# Editing a nanobody against ribosomal protein eL19

The target is large ribosomal subunit protein eL19.

Target sequence: MPTPDLTLQKRLAAEILGVGVSRIWIDPKQVDRVAEAITREDVKRLIKEGVIQVKPVKGNSRERWRKRHEQRKKGRRRGPGRRKGDASARRDPKEEWMNRIRKIRRYLRWLRDHGIIDRRTYRRLYMLAKGGAFHSLNHLKTYLKEQGIVQNPP

Starting nanobody, numbered sequentially along the chain: ELQLVESGGGLVQAGGSLTVSCAASGRTLRFYLMGWSRQAPGKERELVAGISPNGSIHYADTVKGRFTISRDNAKNTLYLQMNSLKPEDTAMYYCAAMHIYSPDDDKDYWGQGTQVTVSG

Predicted complex (target, then binder):
């Protein structure tokens, strides 16, 4: 039972959606259909139809520790290994923070529209998010719990 | 487009139980933030329960311990089990979903609702 190679489709979807490839979910019932998508427009259509979707991010504090340890080792030298900015970087920092803030704002609107938080609380959290207080949706959920705003944020 | 259809509402006596369900079509619900909201006549709509893709669950204080939300991704269906029903639980119950992780789909989808009436 051969499984189609979907590397191209996952990479295209990740580029279109502005997320990492590991966050791309492909409906396992439709892998053959996804394998036939070879253009960016084909992949965009599959995303619109929900055949390709974005998974939640899982945090990893061990990776953060490991990065700090590696930076310590490197701090005694290097840096001429890099040159100029890499003009080939597809993801720019502005697009990354825009996607993050939009996700947080969608979540806040959902909480308000469903009555979990009132309008005053929504405005306060919205302004905190605009000011960069939350680095992720999980960070926001932790804040909501710690501050007693929402005991069990969904 | 995602379409949500609620069912299972009806008339039930106080103290009784009822399960409402929300069948989804057009898209899999796997990565949607989902919830049940209700609206009684003359009242504002309020969330009864919410469930995230990772399984985190929120209940309104008025239903804690009596209601249970669940999701069956294989059947693409959201459920609300309601026990120990009270007359104040009488309302139109709506299923809602939002894909908060996708930049291309920020719509809050709603079903048309199913009426739950608790007598006595």

Every structure and outcome here is a computed prediction, not a laboratory measurement.

## 1. Leu33Trp + Ser102Leu + Asp106Tyr

Leu33Trp + Ser102Leu + Asp106Tyr gives a large predicted loss against the starting nanobody, which remains the baseline. In CDR1, Leu33 nestles against target Tyr107, Trp110 and Pro154, while Ser102 and Asp106 in CDR3 lie by target Arg106. The edited binder cannot be placed reliably. Tryptophan may be too bulky, or removing an acid near arginine may be costly, but the effects cannot be separated.

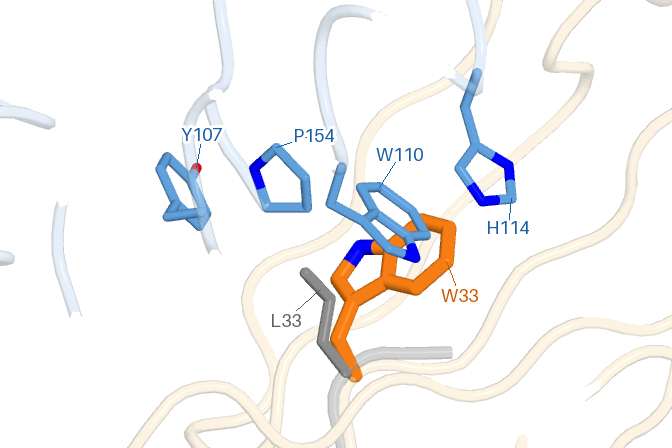
Leu33Trp is overlaid on the baseline pose, with the old side chain gray, the new one orange, and target Tyr107, Trp110 and Pro154 blue. Each close-up shows one of several predicted models, with close polar atoms joined by dashes; some don't hold up in repeat predictions, and the text doesn't count them.

## 2. Tyr101Asp

Tyr101Asp is predicted to boost binding and becomes the baseline. The CDR3 tyrosine rests against target Val54, Pro56 and Lys103. Aspartate keeps the Pro56 and Lys103 contacts, adds a salt bridge to Lys103, and forms hydrogen bonds with target Arg23 and the Val57 backbone. Pairing the lysine with an opposite charge probably explains the gain, which comes even though binder Arg27 and Thr28 lose hydrogen bonds.

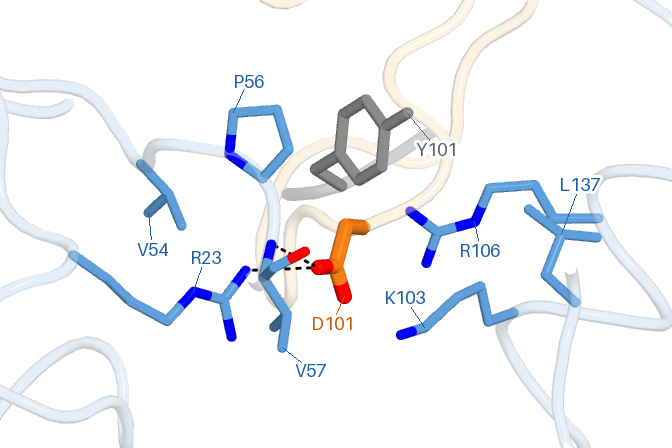
Tyr101Asp is shown with target Arg23, Pro56, Val57 and Lys103.

## 3. His99Asp + Ile100Leu + Asp108Glu

A predicted gain follows His99Asp + Ile100Leu + Asp108Glu, and all three CDR3 edits join the baseline. Binder Asp108 sits near the like charge of target Asp113, whereas the longer glutamate hydrogen-bonds to target Trp110 and His114. Leu100 keeps isoleucine's contacts with target Lys103, Arg106 and Tyr107 and adds packing against that arginine. Asp99 gives up histidine's hydrogen bonds to target Val54 and Arg106.

The binder also shifts, losing framework hydrogen bonds to target His114. Glutamate's reach and leucine's fit may outweigh these losses, though neither is tested alone.

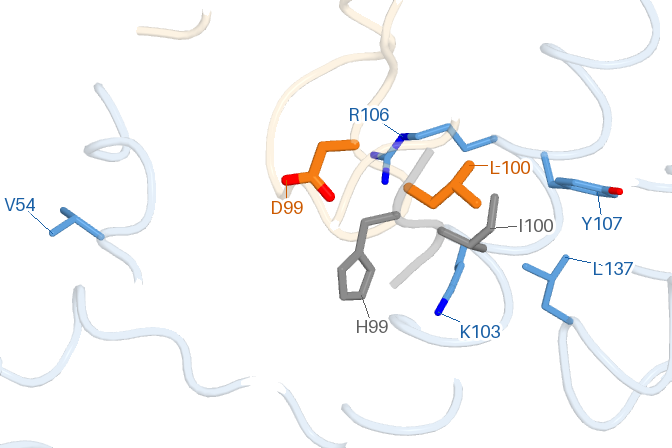
Ile100Leu and His99Asp appear with target Val54, Lys103, Arg106 and Tyr107.

## 4. Leu33Ile + His58Trp

Leu33Ile + His58Trp is predicted to diminish binding sharply, so the baseline stands. In CDR2, His58 lies against target Ile116 and Pro154 and hydrogen-bonds to the Asn152 backbone. Binder Leu33 touches the same proline. No dependable complex emerges, so it is only an inference that a larger ring at 58, or branching nearer the backbone at 33, fits poorly around the target's C-terminal tail.

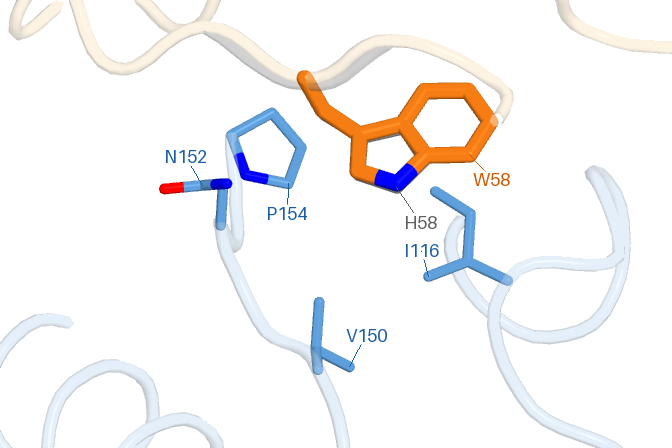
His58Trp is overlaid on the baseline pose beside target Ile116, Asn152 and Pro154.

## 5. Ile57Val + Ser102Gln

Ile57Val + Ser102Gln leaves predicted binding about the same and is not kept. At CDR2 position 57, either side chain only grazes the target's tail. Binder Ser102 hydrogen-bonds through its backbone to target Arg106, while glutamine merely brushes that residue in a shifted pose. Neither original side chain seems essential.

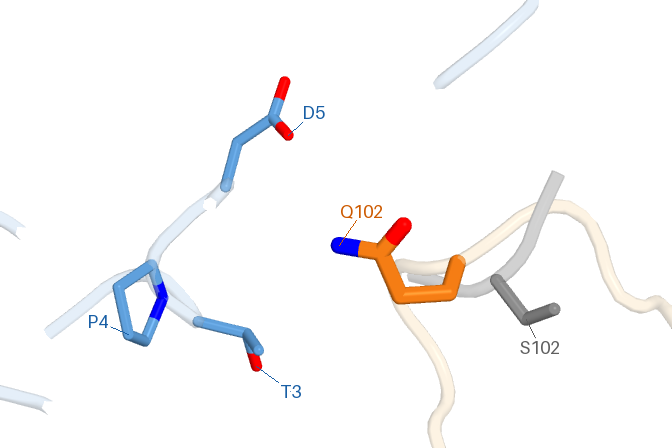
Ser102Gln is shown near target Thr3, Pro4 and Asp5, with the old binder overlaid on the new pose.

## 6. Leu100Tyr

Leu100Tyr alone produces a large predicted loss and is dropped. The CDR3 leucine fits among target Lys103, Arg106 and Tyr107, where the hydrocarbon stems of the basic residues offer a nonpolar surface. With tyrosine, the binder has no trustworthy placement. Since isoleucine and leucine are both accommodated, the longer, rigid ring and its hydroxyl probably do not fit.

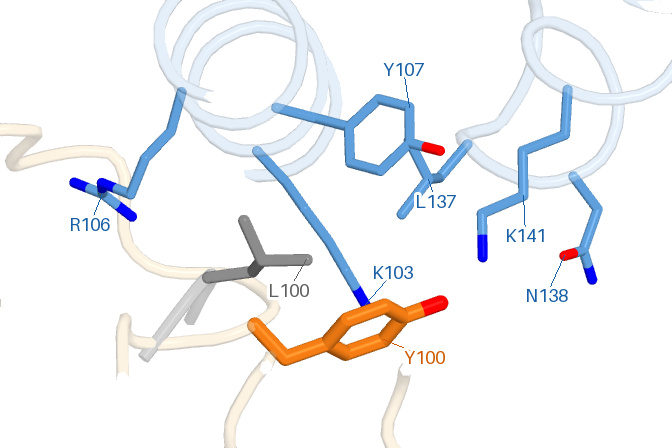
Leu100Tyr is overlaid on the baseline pose among target Lys103, Arg106 and Tyr107.

## 7. Ser52Met + Ser102Glu

With Ser52Met + Ser102Glu the predicted loss is large, and the baseline is unchanged. Ser52 in CDR2 lightly touches target Lys141 and Pro154, and binder Ser102 uses its backbone to bond with target Arg106. The new complex is too uncertain to read. Because position 102 tolerates the similarly sized glutamine, crowding by methionine or glutamate's added charge is a plausible cause.

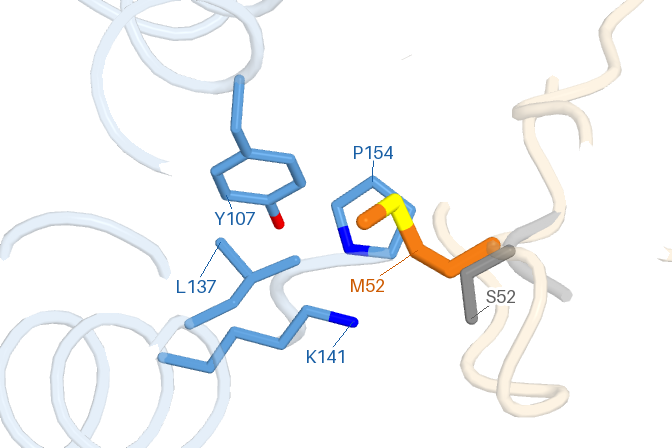
Ser52Met is overlaid on the baseline pose near target Tyr107, Lys141 and Pro154.

## 8. Phe31Leu + Leu33Ala + Asp105Ser

Phe31Leu + Leu33Ala + Asp105Ser is predicted to diminish binding greatly and is set aside. In the baseline, CDR1 Phe31 leans on target Trp25 and Gln53, and CDR3 Asp105 skims target Arg106. No reliable arrangement is found for this design. Alanine would probably leave a gap where leucine meets target Tyr107, Trp110 and Pro154, although the lost ring and charge may also matter.

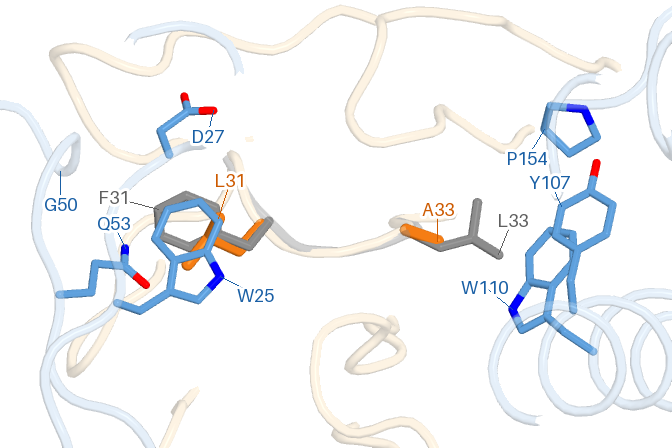
Phe31Leu and Leu33Ala are overlaid on the baseline pose with target Trp25, Gln53, Tyr107, Trp110 and Pro154.

## 9. Arg30Gly + Ser56Ile

Arg30Gly + Ser56Ile brings a large predicted loss, and neither edit is retained. Arg30 in CDR1 makes only glancing contact with target Asp27 and Gly50, while Ser56 in CDR2 sits against target Pro154. The edited binder's position is uncertain. Glycine might loosen its loop, or branched isoleucine might crowd the proline, but the contacts do not settle the cause.

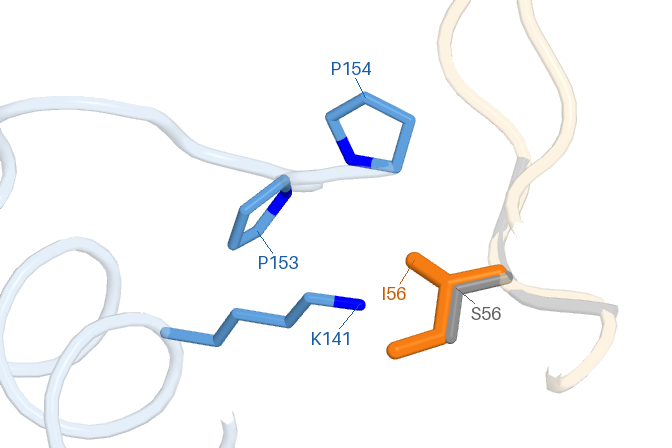
Ser56Ile is overlaid on the baseline pose beside target Lys141, Pro153 and Pro154.

## 10. His58Val

The single edit His58Val is predicted to diminish binding strongly, leaving the baseline in place. Valine still touches target Pro154, but histidine's packing against target Ile116 and its hydrogen bond to the Asn152 backbone disappear, and the binder shifts. New CDR1 contacts evidently do not compensate. This CDR2 position seems to need more reach than valine has, and perhaps a polar group.

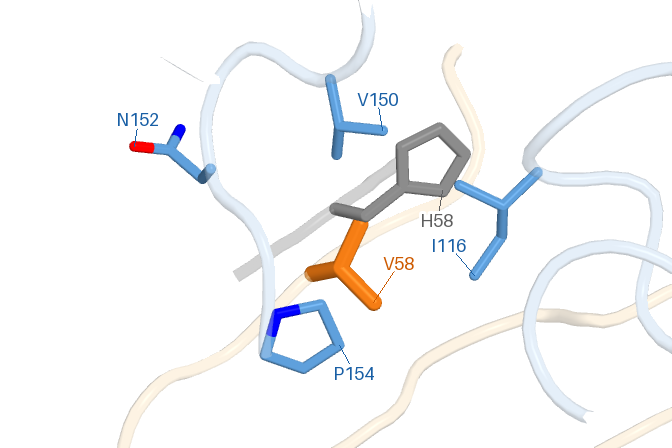
His58Val is shown with target Ile116, Asn152 and Pro154.

## 11. Phe31His + Leu33Tyr + Ser56Leu

A large predicted loss accompanies Phe31His + Leu33Tyr + Ser56Leu, so the design is discarded. The edits alter the ring facing target Trp25 and Gln53, along with residues touching target Pro154, and no credible complex results. Every design that replaces binder Leu33 has fared this way. That suggests a closely fitted site, though each also carries other edits.

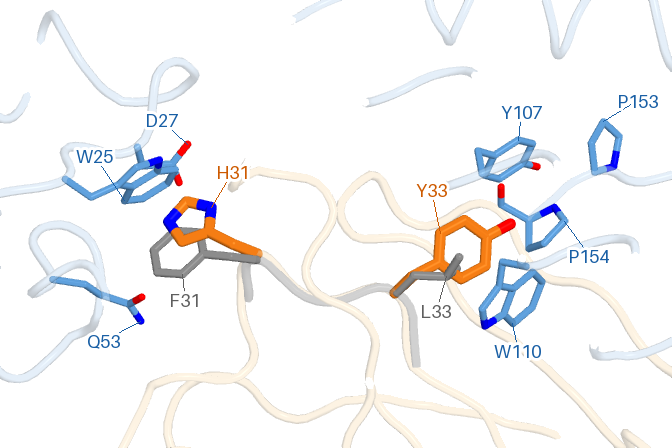
Leu33Tyr and Phe31His are overlaid on the baseline pose with target Trp25, Gln53, Tyr107, Trp110 and Pro154.

## 12. Thr28Leu + Asn54Asp

Thr28Leu + Asn54Asp yields a predicted gain and becomes the baseline. Asn54 in CDR2 only brushes target Lys141, whereas aspartate forms a salt bridge with it. In CDR1, Thr28 grazes target Gln53, and leucine finds no lasting partner. The pose shifts, and the backbone of binder Asp99 gains a hydrogen bond to target Arg106. The new charge pair is the likelier explanation, but it is not isolated.

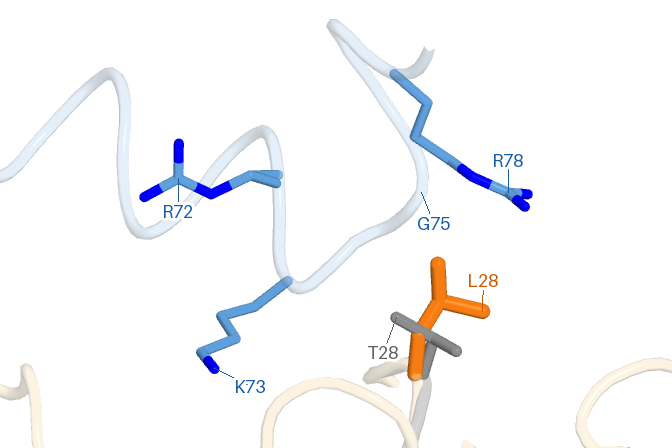
Thr28Leu is shown near target Arg72, Lys73 and Arg78, with the old binder overlaid on the new pose.

## 13. Ser56Met + Asp101Gln

For Ser56Met + Asp101Gln the result is a large predicted loss, and the baseline holds. Methionine keeps serine's contact with target Pro154. Neutral Gln101 gives up the salt bridge to target Lys103 and instead meets target Arg23 and Val54. As the binder moves, its Asp54 also loses the bridge to target Lys141. Lost charge pairing probably matters, although methionine may contribute to the movement.

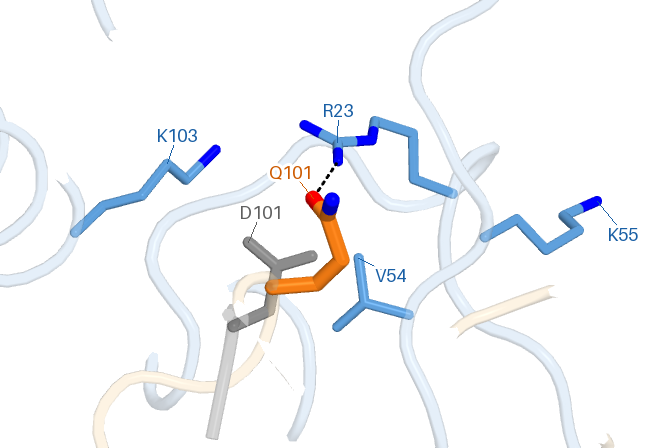
Asp101Gln is shown with target Arg23, Val54 and Lys103, with the old binder overlaid on the new pose.

## 14. Phe31Leu + His58Leu

Phe31Leu + His58Leu is predicted to diminish binding and is not adopted. Binder Phe31 has no stable contact in this baseline, while Leu31 reaches target Lys73. Leu58 preserves packing against target Ile116 and Pro154 but loses the hydrogen bond to the Asn152 backbone, and some CDR3 contacts also fall away. The loss is milder than with valine, consistent with both reach and hydrogen bonding mattering at 58. The second edit and different baseline limit that comparison.

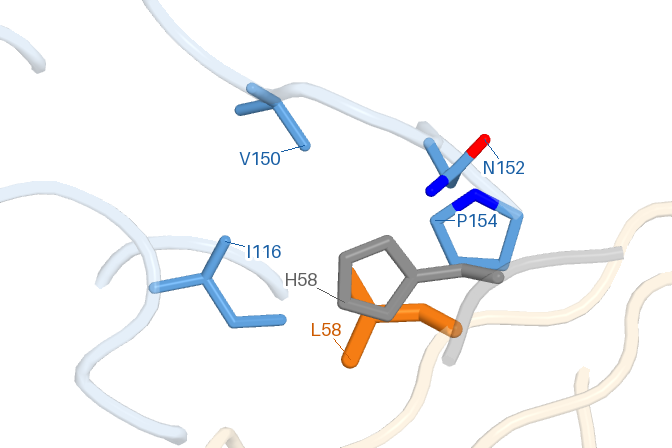
His58Leu appears beside target Ile116, Asn152 and Pro154.

## 15. Leu28His + Pro103Gln

Predicted binding is essentially unchanged by Leu28His + Pro103Gln, so the baseline stays. Neither residue at CDR1 position 28 holds a contact. In CDR3, proline skims target Arg106, and glutamine adds only light touches with target Asn99 and Arg102. Both positions seem peripheral, although the pose shifts and binder Asp99 loses its backbone hydrogen bond.

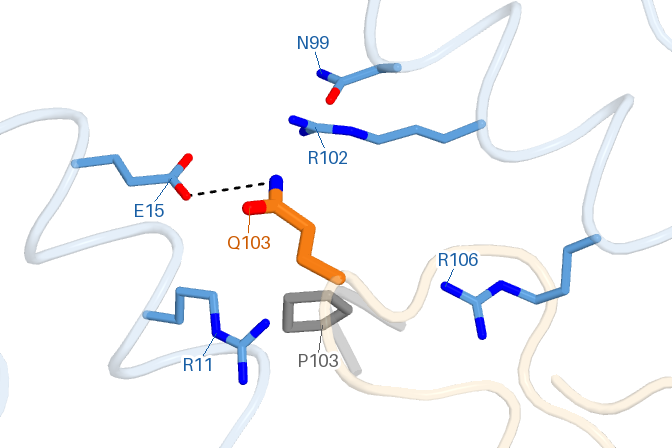
Pro103Gln is shown near target Asn99, Arg102 and Arg106, with the old binder overlaid on the new pose.

## 16. Tyr32Phe + Asp101Tyr + Glu108Asp

Tyr32Phe + Asp101Tyr + Glu108Asp causes a large predicted loss and is not carried forward. CDR1 position 32 has no persistent contact either way, and the other edits restore starting residues. Tyr101 touches target Lys103 without a salt bridge, while the shorter Asp108 bonds to target His114 but no longer to Trp110. In the shifted pose, binder Asp99 and Asp104 lose backbone bonds to target Arg106. This supports, without separating, the value of charge at 101 and length at 108.

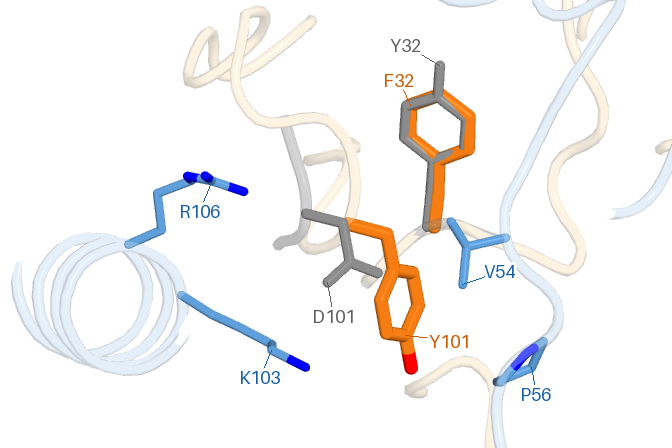
Asp101Tyr and Tyr32Phe are shown with target Pro56, Lys103 and Arg106, with the old binder overlaid on the new pose.

## What the target wants from a binder

The best overall is design 12, a large predicted gain over the start with a confidently modelled interface. It carries Thr28Leu + Asn54Asp + His99Asp + Ile100Leu + Tyr101Asp + Asp108Glu.

Final sequence: ELQLVESGGGLVQAGGSLTVSCAASGRLLRFYLMGWSRQAPGKERELVAGISPDGSIHYADTVKGRFTISRDNAKNTLYLQMNSLKPEDTAMYYCAAMDLDSPDDDKEYWGQGTQVTVSG

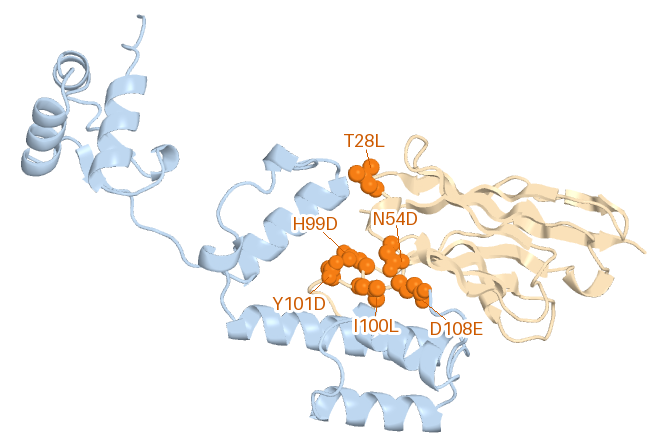
The final complex shows the target in pale blue, the binder in pale orange, and side chains that differ from the start as orange spheres.

The predictions favor acids placed against the target's basic residues. Binder Asp101 pairs with target Lys103, the only gain isolated by a single edit. Binder Asp54 pairs with target Lys141, and binder Asp105 and Asp106 engage the patch formed by target Arg106 and Arg109. The CDR3 backbone also hydrogen-bonds to that Arg106.

They also favor medium-sized aliphatic side chains for packing: binder Leu33, Leu47, Met98 and Leu100 cover the surface around target Tyr107 and Trp110. Beside these, polar groups need enough reach, with binder Glu108 bonding to target Trp110 and His114, and binder His58 spanning target Ile116 and the tail.

The predictions disfavor tyrosine at binder position 100, aliphatic replacements at 58, and removing the charge at 101. Less certainly, because the edits come in combinations, they argue against replacing Leu33 or enlarging Ser52 and Ser56 near target Pro154.